# Designing a minibinder against an IS200/IS605 transposase

The target was an IS200/IS605 family transposase from the Microgenomates group, possibly just one domain of the protein.

Target sequence: MEIKHITHTAYDITYHFTFIPKYRKRKLVGNIKKRLDGMIRFCAQINNFEIVELNIQPDHIHLLLGAKPTYSPSRIMQLIKGGTSKKLRELFPSLEEAVWANSFWSEGYFVGTVGHRNLSSVIKYVQDQ

The site centred on the target's strand from Tyr109 to Gly112 and the adjoining sheet face, including Thr18, His60 and His62. Loops bearing Ile20, Arg24 and Glu107 bordered it, as did a helix bearing Tyr125.

Starting binder, 63 residues: MIEEKILNIRVEVGGKIYQPTIKVRYEKETIKIFETEQEDPHETMSAEIMYAIDDEAKRQLRQ

The predicted pose of the binder on its target:
Amino acid sequence: MEIKHITHTAYDITYHFTFIPKYRKRKLVGNIKKRLDGMIRFCAQINNFEIVELNIQPDHIHLLLGAKPTYSPSRIMQLIKGGTSKKLRELFPSLEEAVWANSFWSEGYFVGTVGHRNLSSVIKYVQDQ
Amino acid sequence: MIEEKILNIRVEVGGKIYQPTIKVRYEKETIKIFETEQEDPHETMSAEIMYAIDDEAKRQLRQ
Repeated sequence: MEIKHITHTAYDITYHFTFIPKYRKRKLVGNIKKRLDGMIRFCAQINNFEIVELNIQPDHIHLLLGAKPTYSPSRIMQLIKGGTSKKLRELFPSLEEAVWANSFWSEGYFVGTVGHRNLSSVIKYVQDQ
Repeated sequence: MIEEKILNIRVEVGGKIYQPTIKVRYEKETIKIFETEQEDPHETMSAEIMYAIDDEAKRQLRQ
């Protein structure tokens, strides 16, 4: 078929991201959780990221995401954190003033690459959180 | 100034020992950590573990 599929197909990297809200209340529940889930999936869709697994806990997020090697982990997080923070502010303006006086997300994030051999076990780990 | 450093971490959370080797990207002047990369992503389970690792990393960076 097309030779380009064989020679130019980027080899996607699977990342396990973990990140937390800056304001330490357990706010990722109910409508916020529901909306956040959709926002992350939408951000992934428009940037051609693959959501392998997404687990939103009340005070942290596990995100198993596939992306082309041209995207750095920091760029991926910038897109997701920035997009979700902006939209959450629009949808939930009544959250405590201290929440919106600061960044919604903590500055840092944890990241690891997931090899093909480990993918099934990491998926199960993220699901079981 | 953003620097990178590899750290060997040992923290105890909930009676269990976590010993990841991590690579951190951090601001040297303030010791603010922007990214923590782990070789084994199974080592980060919850916010409590992340806080413990972050605290220990900052302690080592200040030495």

The binder's strand 3 paired with the target's Tyr109 and Val111. Helix 1 reached target Tyr125, while helix 2 lay against target Thr18, Ile20 and Phe110. All structures and outcomes here were computed, and none was tested experimentally. Each mutant was built on, and compared with, the best design so far, called the reference.

## The binder's helices and the approach to them

The first mutant combined E39M and Y51R. The binder's loop residue Glu39 had no steady contact, while Tyr51 in helix 2 rested against target Ile20 and Arg24. The modelled interface improved, and both edits were kept. Met39 made no lasting contact either, and Arg51 lay against target Arg24 despite their shared charge. Arginines can stack through their flat guanidinium groups, which may have made this tolerable, but neither edit could be credited alone.

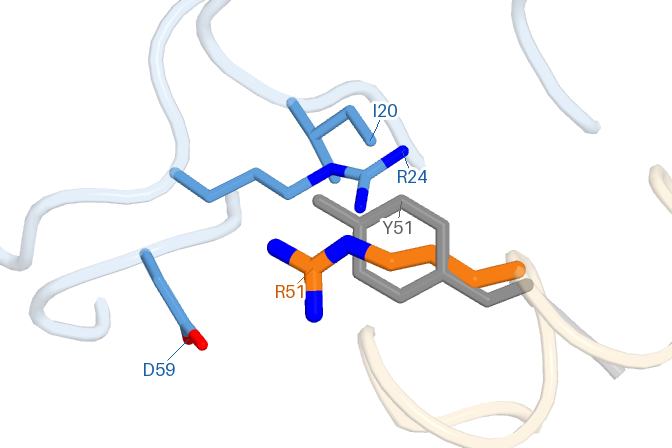
Y51R near target Ile20, Arg24 and Asp59, with the old side chain gray, the new one orange and target residues blue. Throughout, dashed lines are the polar contacts of just the one model drawn; the text goes by what most predictions agree on, which may be fewer bonds.

Next came M45E with D54S. In helix 1, the binder's Met45 touched target Phe110 and hydrogen-bonded through its backbone to target His62; Asp54 in helix 2 had no regular partner. This mutant was far inferior by the score and was dropped. It could not be placed reliably on the target, leaving it unclear whether either edit or only their combination was responsible.

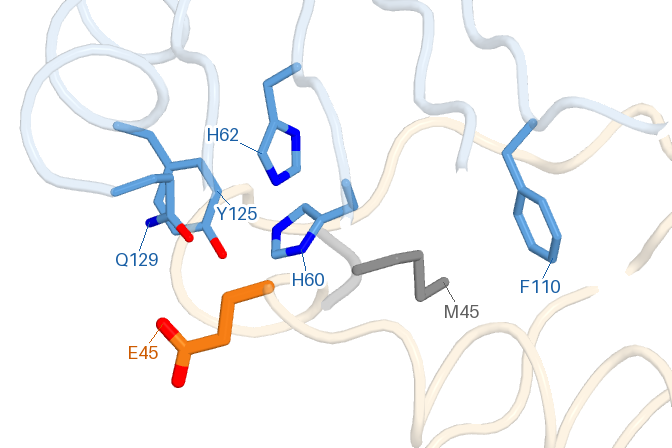
M45E with target His60, His62, Phe110, Tyr125 and Gln129.

Q38W and M45H altered the same methionine along with the binder's Gln38, whose backbone paired with target Val111 at the end of strand 3. The pair was predicted to destabilize the complex severely and was discarded. No dependable binding mode emerged. Two rigid rings may have been hard to accommodate where flexible side chains had been.

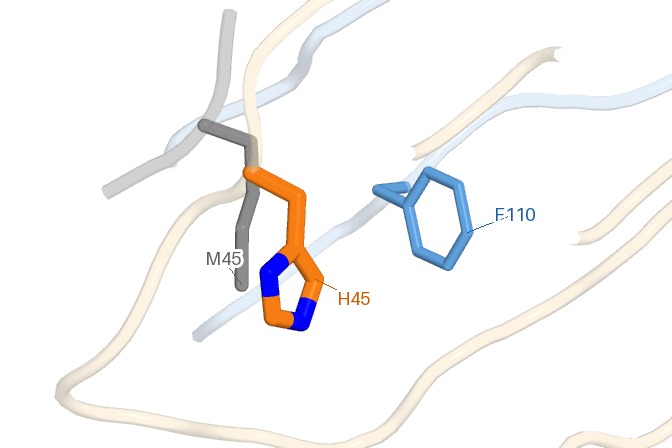
M45H beside target Phe110.

M39E restored the binder's original loop glutamate, while E43L replaced Glu43 in helix 1. Neither outgoing residue contacted the target consistently. The result was a better predicted binder and became the reference. Glu39 stayed clear of the target and Leu43 only grazed its Tyr125, but the binder's His42 gained contacts with target Ser121 and Tyr125, including a hydrogen bond to the serine. The benefit may have come indirectly, from how helix 1 settled.

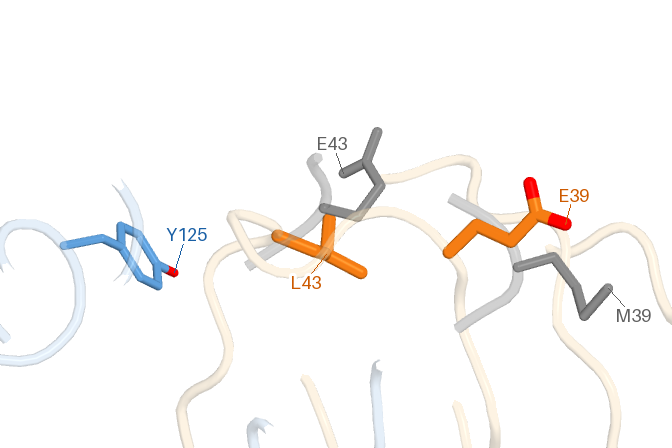
E43L and M39E, with target Tyr125.

## Strand 3 and the target's sheet edge

E35Q removed the charge from the binder's Glu35, which hydrogen-bonded to target Tyr109 and lay against both that ring and Val111. The modelled interface deteriorated sharply, so glutamate stayed. Gln35 kept all those contacts, yet binder Met45 lost a backbone hydrogen bond to target His60, and binder Arg51 left target Ile20. A carboxylate generally accepts hydrogen bonds more strongly than an amide, but the local contacts did not explain so large a loss.

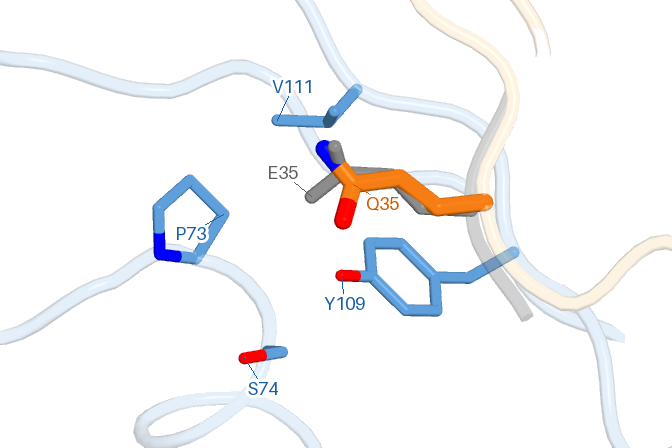
E35Q among target Pro73, Ser74, Tyr109 and Val111.

F34V and E37M changed the positions to either side. The binder's Phe34 leaned on target Glu107 and paired its backbone with Tyr109, while binder Glu37 touched target Val111. This was a much poorer predicted binder and was set aside. Its position on the target was uncertain. Both new side chains favor strands reasonably well, so the cause was not obvious.

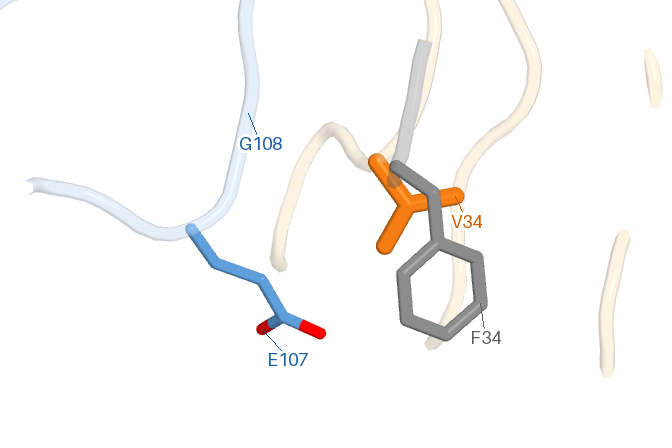
F34V near target Glu107 and Gly108.

The same two residues, lying against target Glu107 and Val111, then received F34T and E37Q. The score was essentially unchanged, and the reference stood. Binder Thr34 only brushed target Glu107, Gly108 and Tyr109, while Gln37 preserved the contact with Val111. Apparently neither the ring at 34 nor the charge at 37 was indispensable. Threonine is shaped much like valine, so polarity at one or both positions may have separated this mutant from the last.

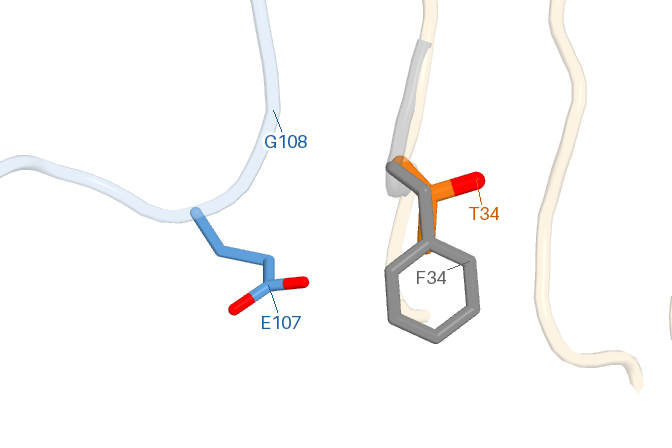
F34T near target Glu107 and Gly108.

Another mutant joined F34L to T36I. The binder's Phe34 still adjoined target Glu107, and Thr36 sat at the heart of the pairing, bonded to the backbones of target Tyr109 and Val111 and touching Phe110. Predicted binding fell steeply, and neither edit was retained. With no trustworthy arrangement to inspect, the loss could not be divided between the two aliphatic replacements.

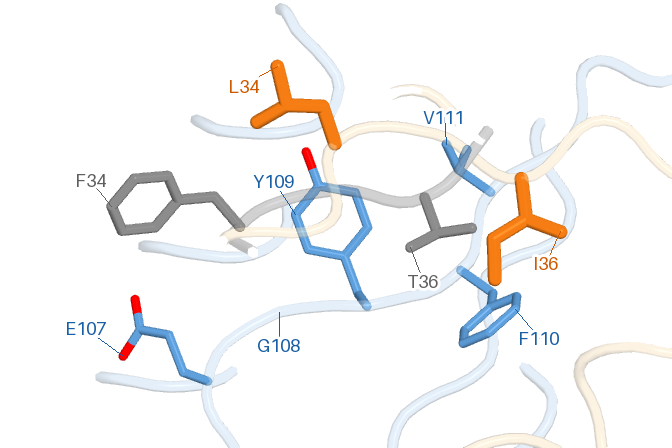
T36I and F34L along target Glu107, Gly108, Tyr109, Phe110 and Val111.

F34I and L43I put isoleucine in place of the binder's ring beside target Glu107 and its leucine at the fringe of target Tyr125. The mutant proved greatly inferior by the score and was rejected. It too lacked a well-defined docking position. Isoleucine's branched side chain suits helices less than leucine's, which might have mattered at 43. Valine, leucine and isoleucine at 34 had now all accompanied large losses, though always with a second edit.

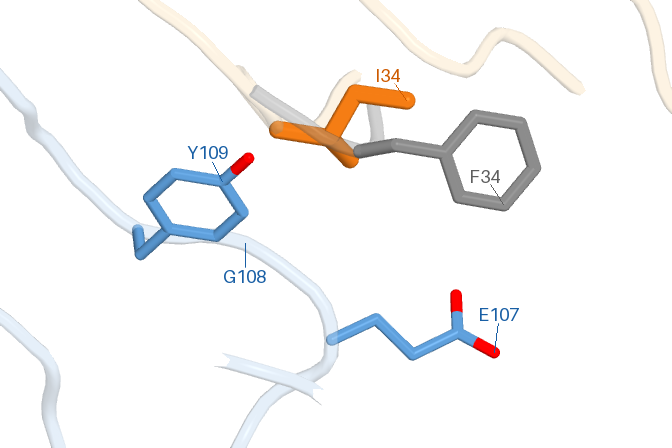
F34I beside target Glu107, Gly108 and Tyr109.

T36Y was paired with H42N. The binder's Thr36 held its central backbone bonds and touched target Phe110; His42 hydrogen-bonded to target Ser121 and Tyr125 and also met Val122. The modelled interface held about level, so the reference was retained. Tyr36 kept threonine's contacts, whereas Asn42 only skimmed histidine's partners. Elsewhere, binder Gln38 gained side contact with target Val111, binder Met45 gained a backbone bond to target Tyr125, and binder Phe34 left target Glu107. Position 36 evidently had room for a ring, perhaps because its main contribution came from the backbone.

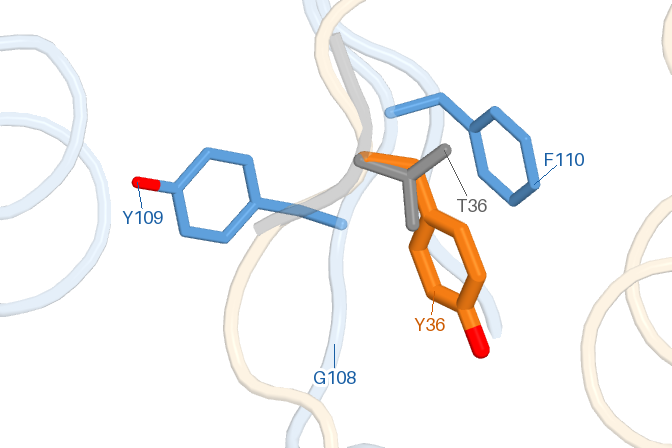
T36Y against target Gly108, Tyr109 and Phe110.

K32H replaced the binder's Lys32, which lay against target Glu107 near the start of strand 3. The edit was predicted to destabilize the complex greatly, and lysine remained. No convincing complex was obtained. Histidine is shorter and mostly uncharged, so it probably complemented the acidic target residue less well.

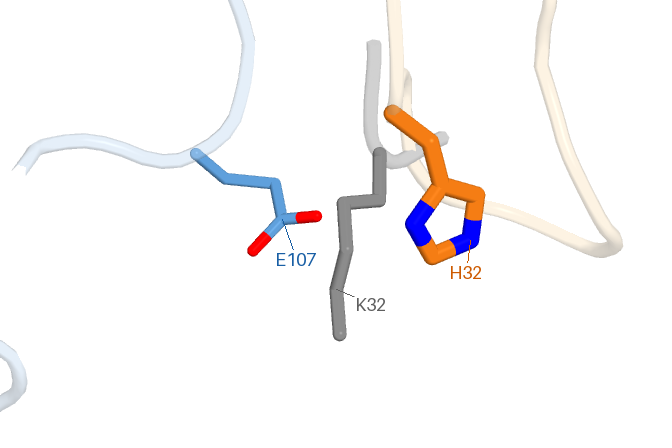
K32H next to target Glu107.

## Strand 2 and the surrounding contacts

P20G changed the binder's Pro20, a strand 2 residue with no steady hold on the target. The modelled interface improved, and glycine was carried forward. Gly20 was also out of contact, but helix 1 rearranged its grip. Binder Pro41 gained packing and a backbone hydrogen bond with target Tyr125, and binder Thr44 met target Thr18. In exchange, binder His42 let go of target Ser121, and binder Met45 of target Thr18. Proline lacks a backbone NH and fits poorly within strands, so removing it may have relaxed the binder's fold.

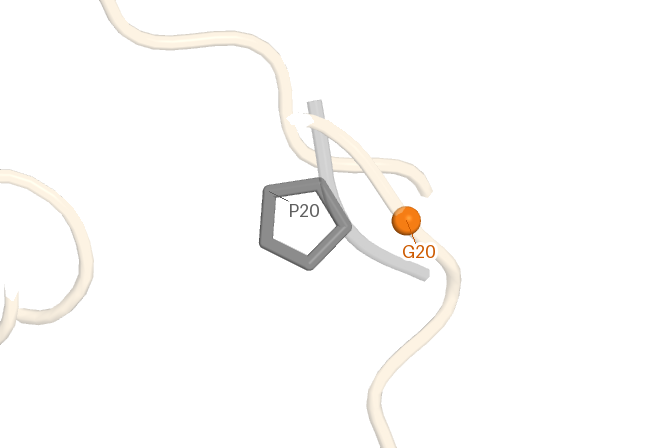
P20G, with no target residue close enough to be drawn.

R25S shortened the binder's Arg25, a strand 2 residue that only just reached target Ser74. The mutant was a far poorer predicted binder and was abandoned. Its placement was unreliable. Such a faint contact hardly accounted for the loss; arginine may instead have supported the binder's own sheet or its charge balance.

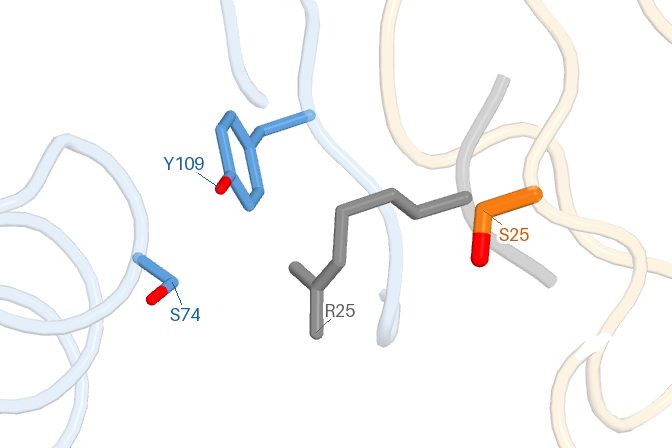
R25S near target Ser74 and Tyr109.

E27D, in strand 2, was combined with D54S, in helix 2. Neither original binder residue had a persistent target contact. By the score the mutant was markedly inferior, and it was not kept. Asp27 remained out of contact and Ser54 grazed target Phe110. Meanwhile, binder Pro41 lost its hold on target Tyr125, and binder Thr44 lost its backbone bond to target His62. The effect looked indirect, and D54S had now appeared in two large losses without being tested alone.

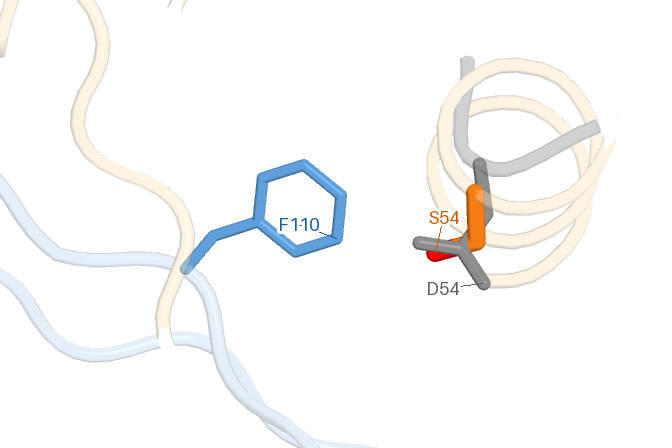
D54S beside target Phe110.

R25Q and R51D exchanged two binder arginines, one at the edge of target Ser74 and the other against target Ile20 and Arg24. The modelled interface deteriorated badly, and both arginines stayed. The binder found no credible orientation. Aspartate might have been expected to attract target Arg24, but it may have been too short to cover Ile20 as tyrosine and arginine had. Losing Arg25, already costly alone, could also have explained the result.

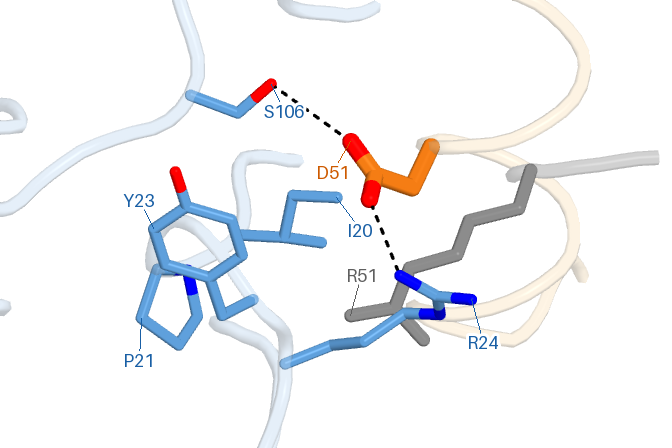
R51D with target Ile20, Pro21, Tyr23, Arg24 and Ser106.

K32L returned to the binder's lysine against target Glu107. Predicted binding dropped heavily, so the reference was unchanged. The complex was again poorly defined. Leucine offered hydrocarbon surface without a charge, and together with the histidine result this suggested a need for a long, positive side chain.

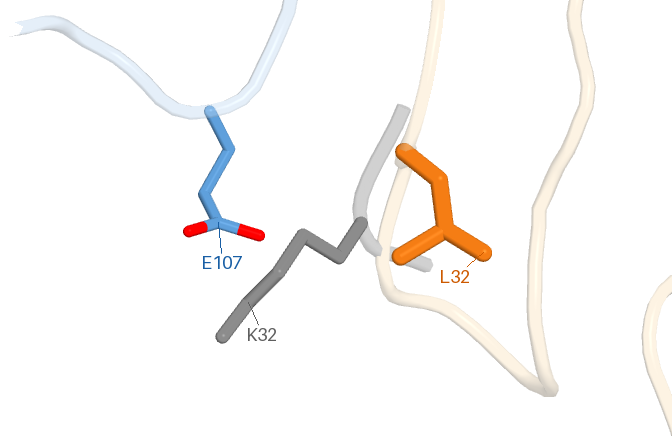
K32L next to target Glu107.

Q19E was combined with M45E. The binder's Gln19 in strand 2 had no stable contact, and Met45 by now rested only on target Tyr125. The pair was predicted to stabilize the complex and became the reference. Glu19 stayed out of contact, while Glu45 lightly touched target His60, Tyr125 and Gln129. M45E had earlier accompanied a large loss, but with D54S and while methionine touched target Phe110. Either difference could have mattered, and the gain could not be assigned to one edit.

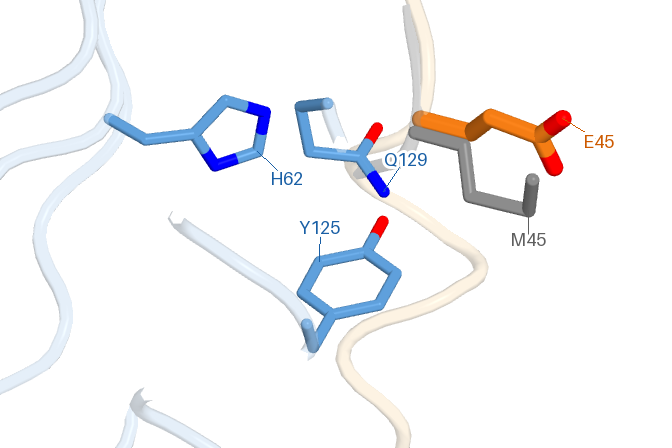
M45E near target His62, Tyr125 and Gln129.

## The interface as a whole

That last mutant was the best overall, far superior to the start by the score, with a confidently predicted interface. It carried Q19E, P20G, E43L, M45E and Y51R.

Final binder: MIEEKILNIRVEVGGKIYEGTIKVRYEKETIKIFETEQEDPHLTESAEIMRAIDDEAKRQLRQ

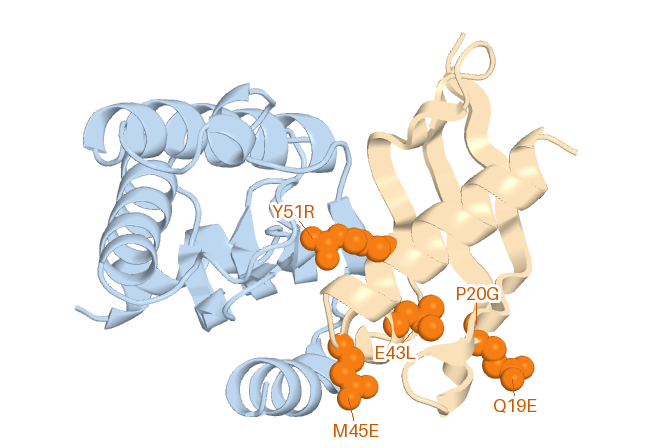
The final complex, with the target pale blue, the binder pale orange and side chains that differ from the start as orange spheres.

The predictions favored a binder strand paired with target Tyr109 and Val111 through the backbones of positions 36 and 38. Along it, they preferred Lys32, which ended in a salt bridge with target Glu107, and Glu35, hydrogen-bonded to target Tyr109. Tyr36 and the combination of Thr34 with Gln37 were tolerated without gain.

Beside the strand, binder Thr44, Ala47, Met50 and Ile53 covered the patch around target Thr18, Ile20 and Phe110 with largely nonpolar surface, although none was varied. Binder Pro41 and His42 laid their rings against target Tyr125. Long Arg51 spanned target Ile20 and Arg24 and hydrogen-bonded to the backbone of target Pro21.

Away from the main contacts, the models favored keeping binder Arg25 and having glycine rather than proline at 20. They argued against replacing Lys32 or neutralizing Glu35. Less certainly, since these came only in paired edits, they disfavored aliphatic residues at 34, aspartate at 51 and serine at 54.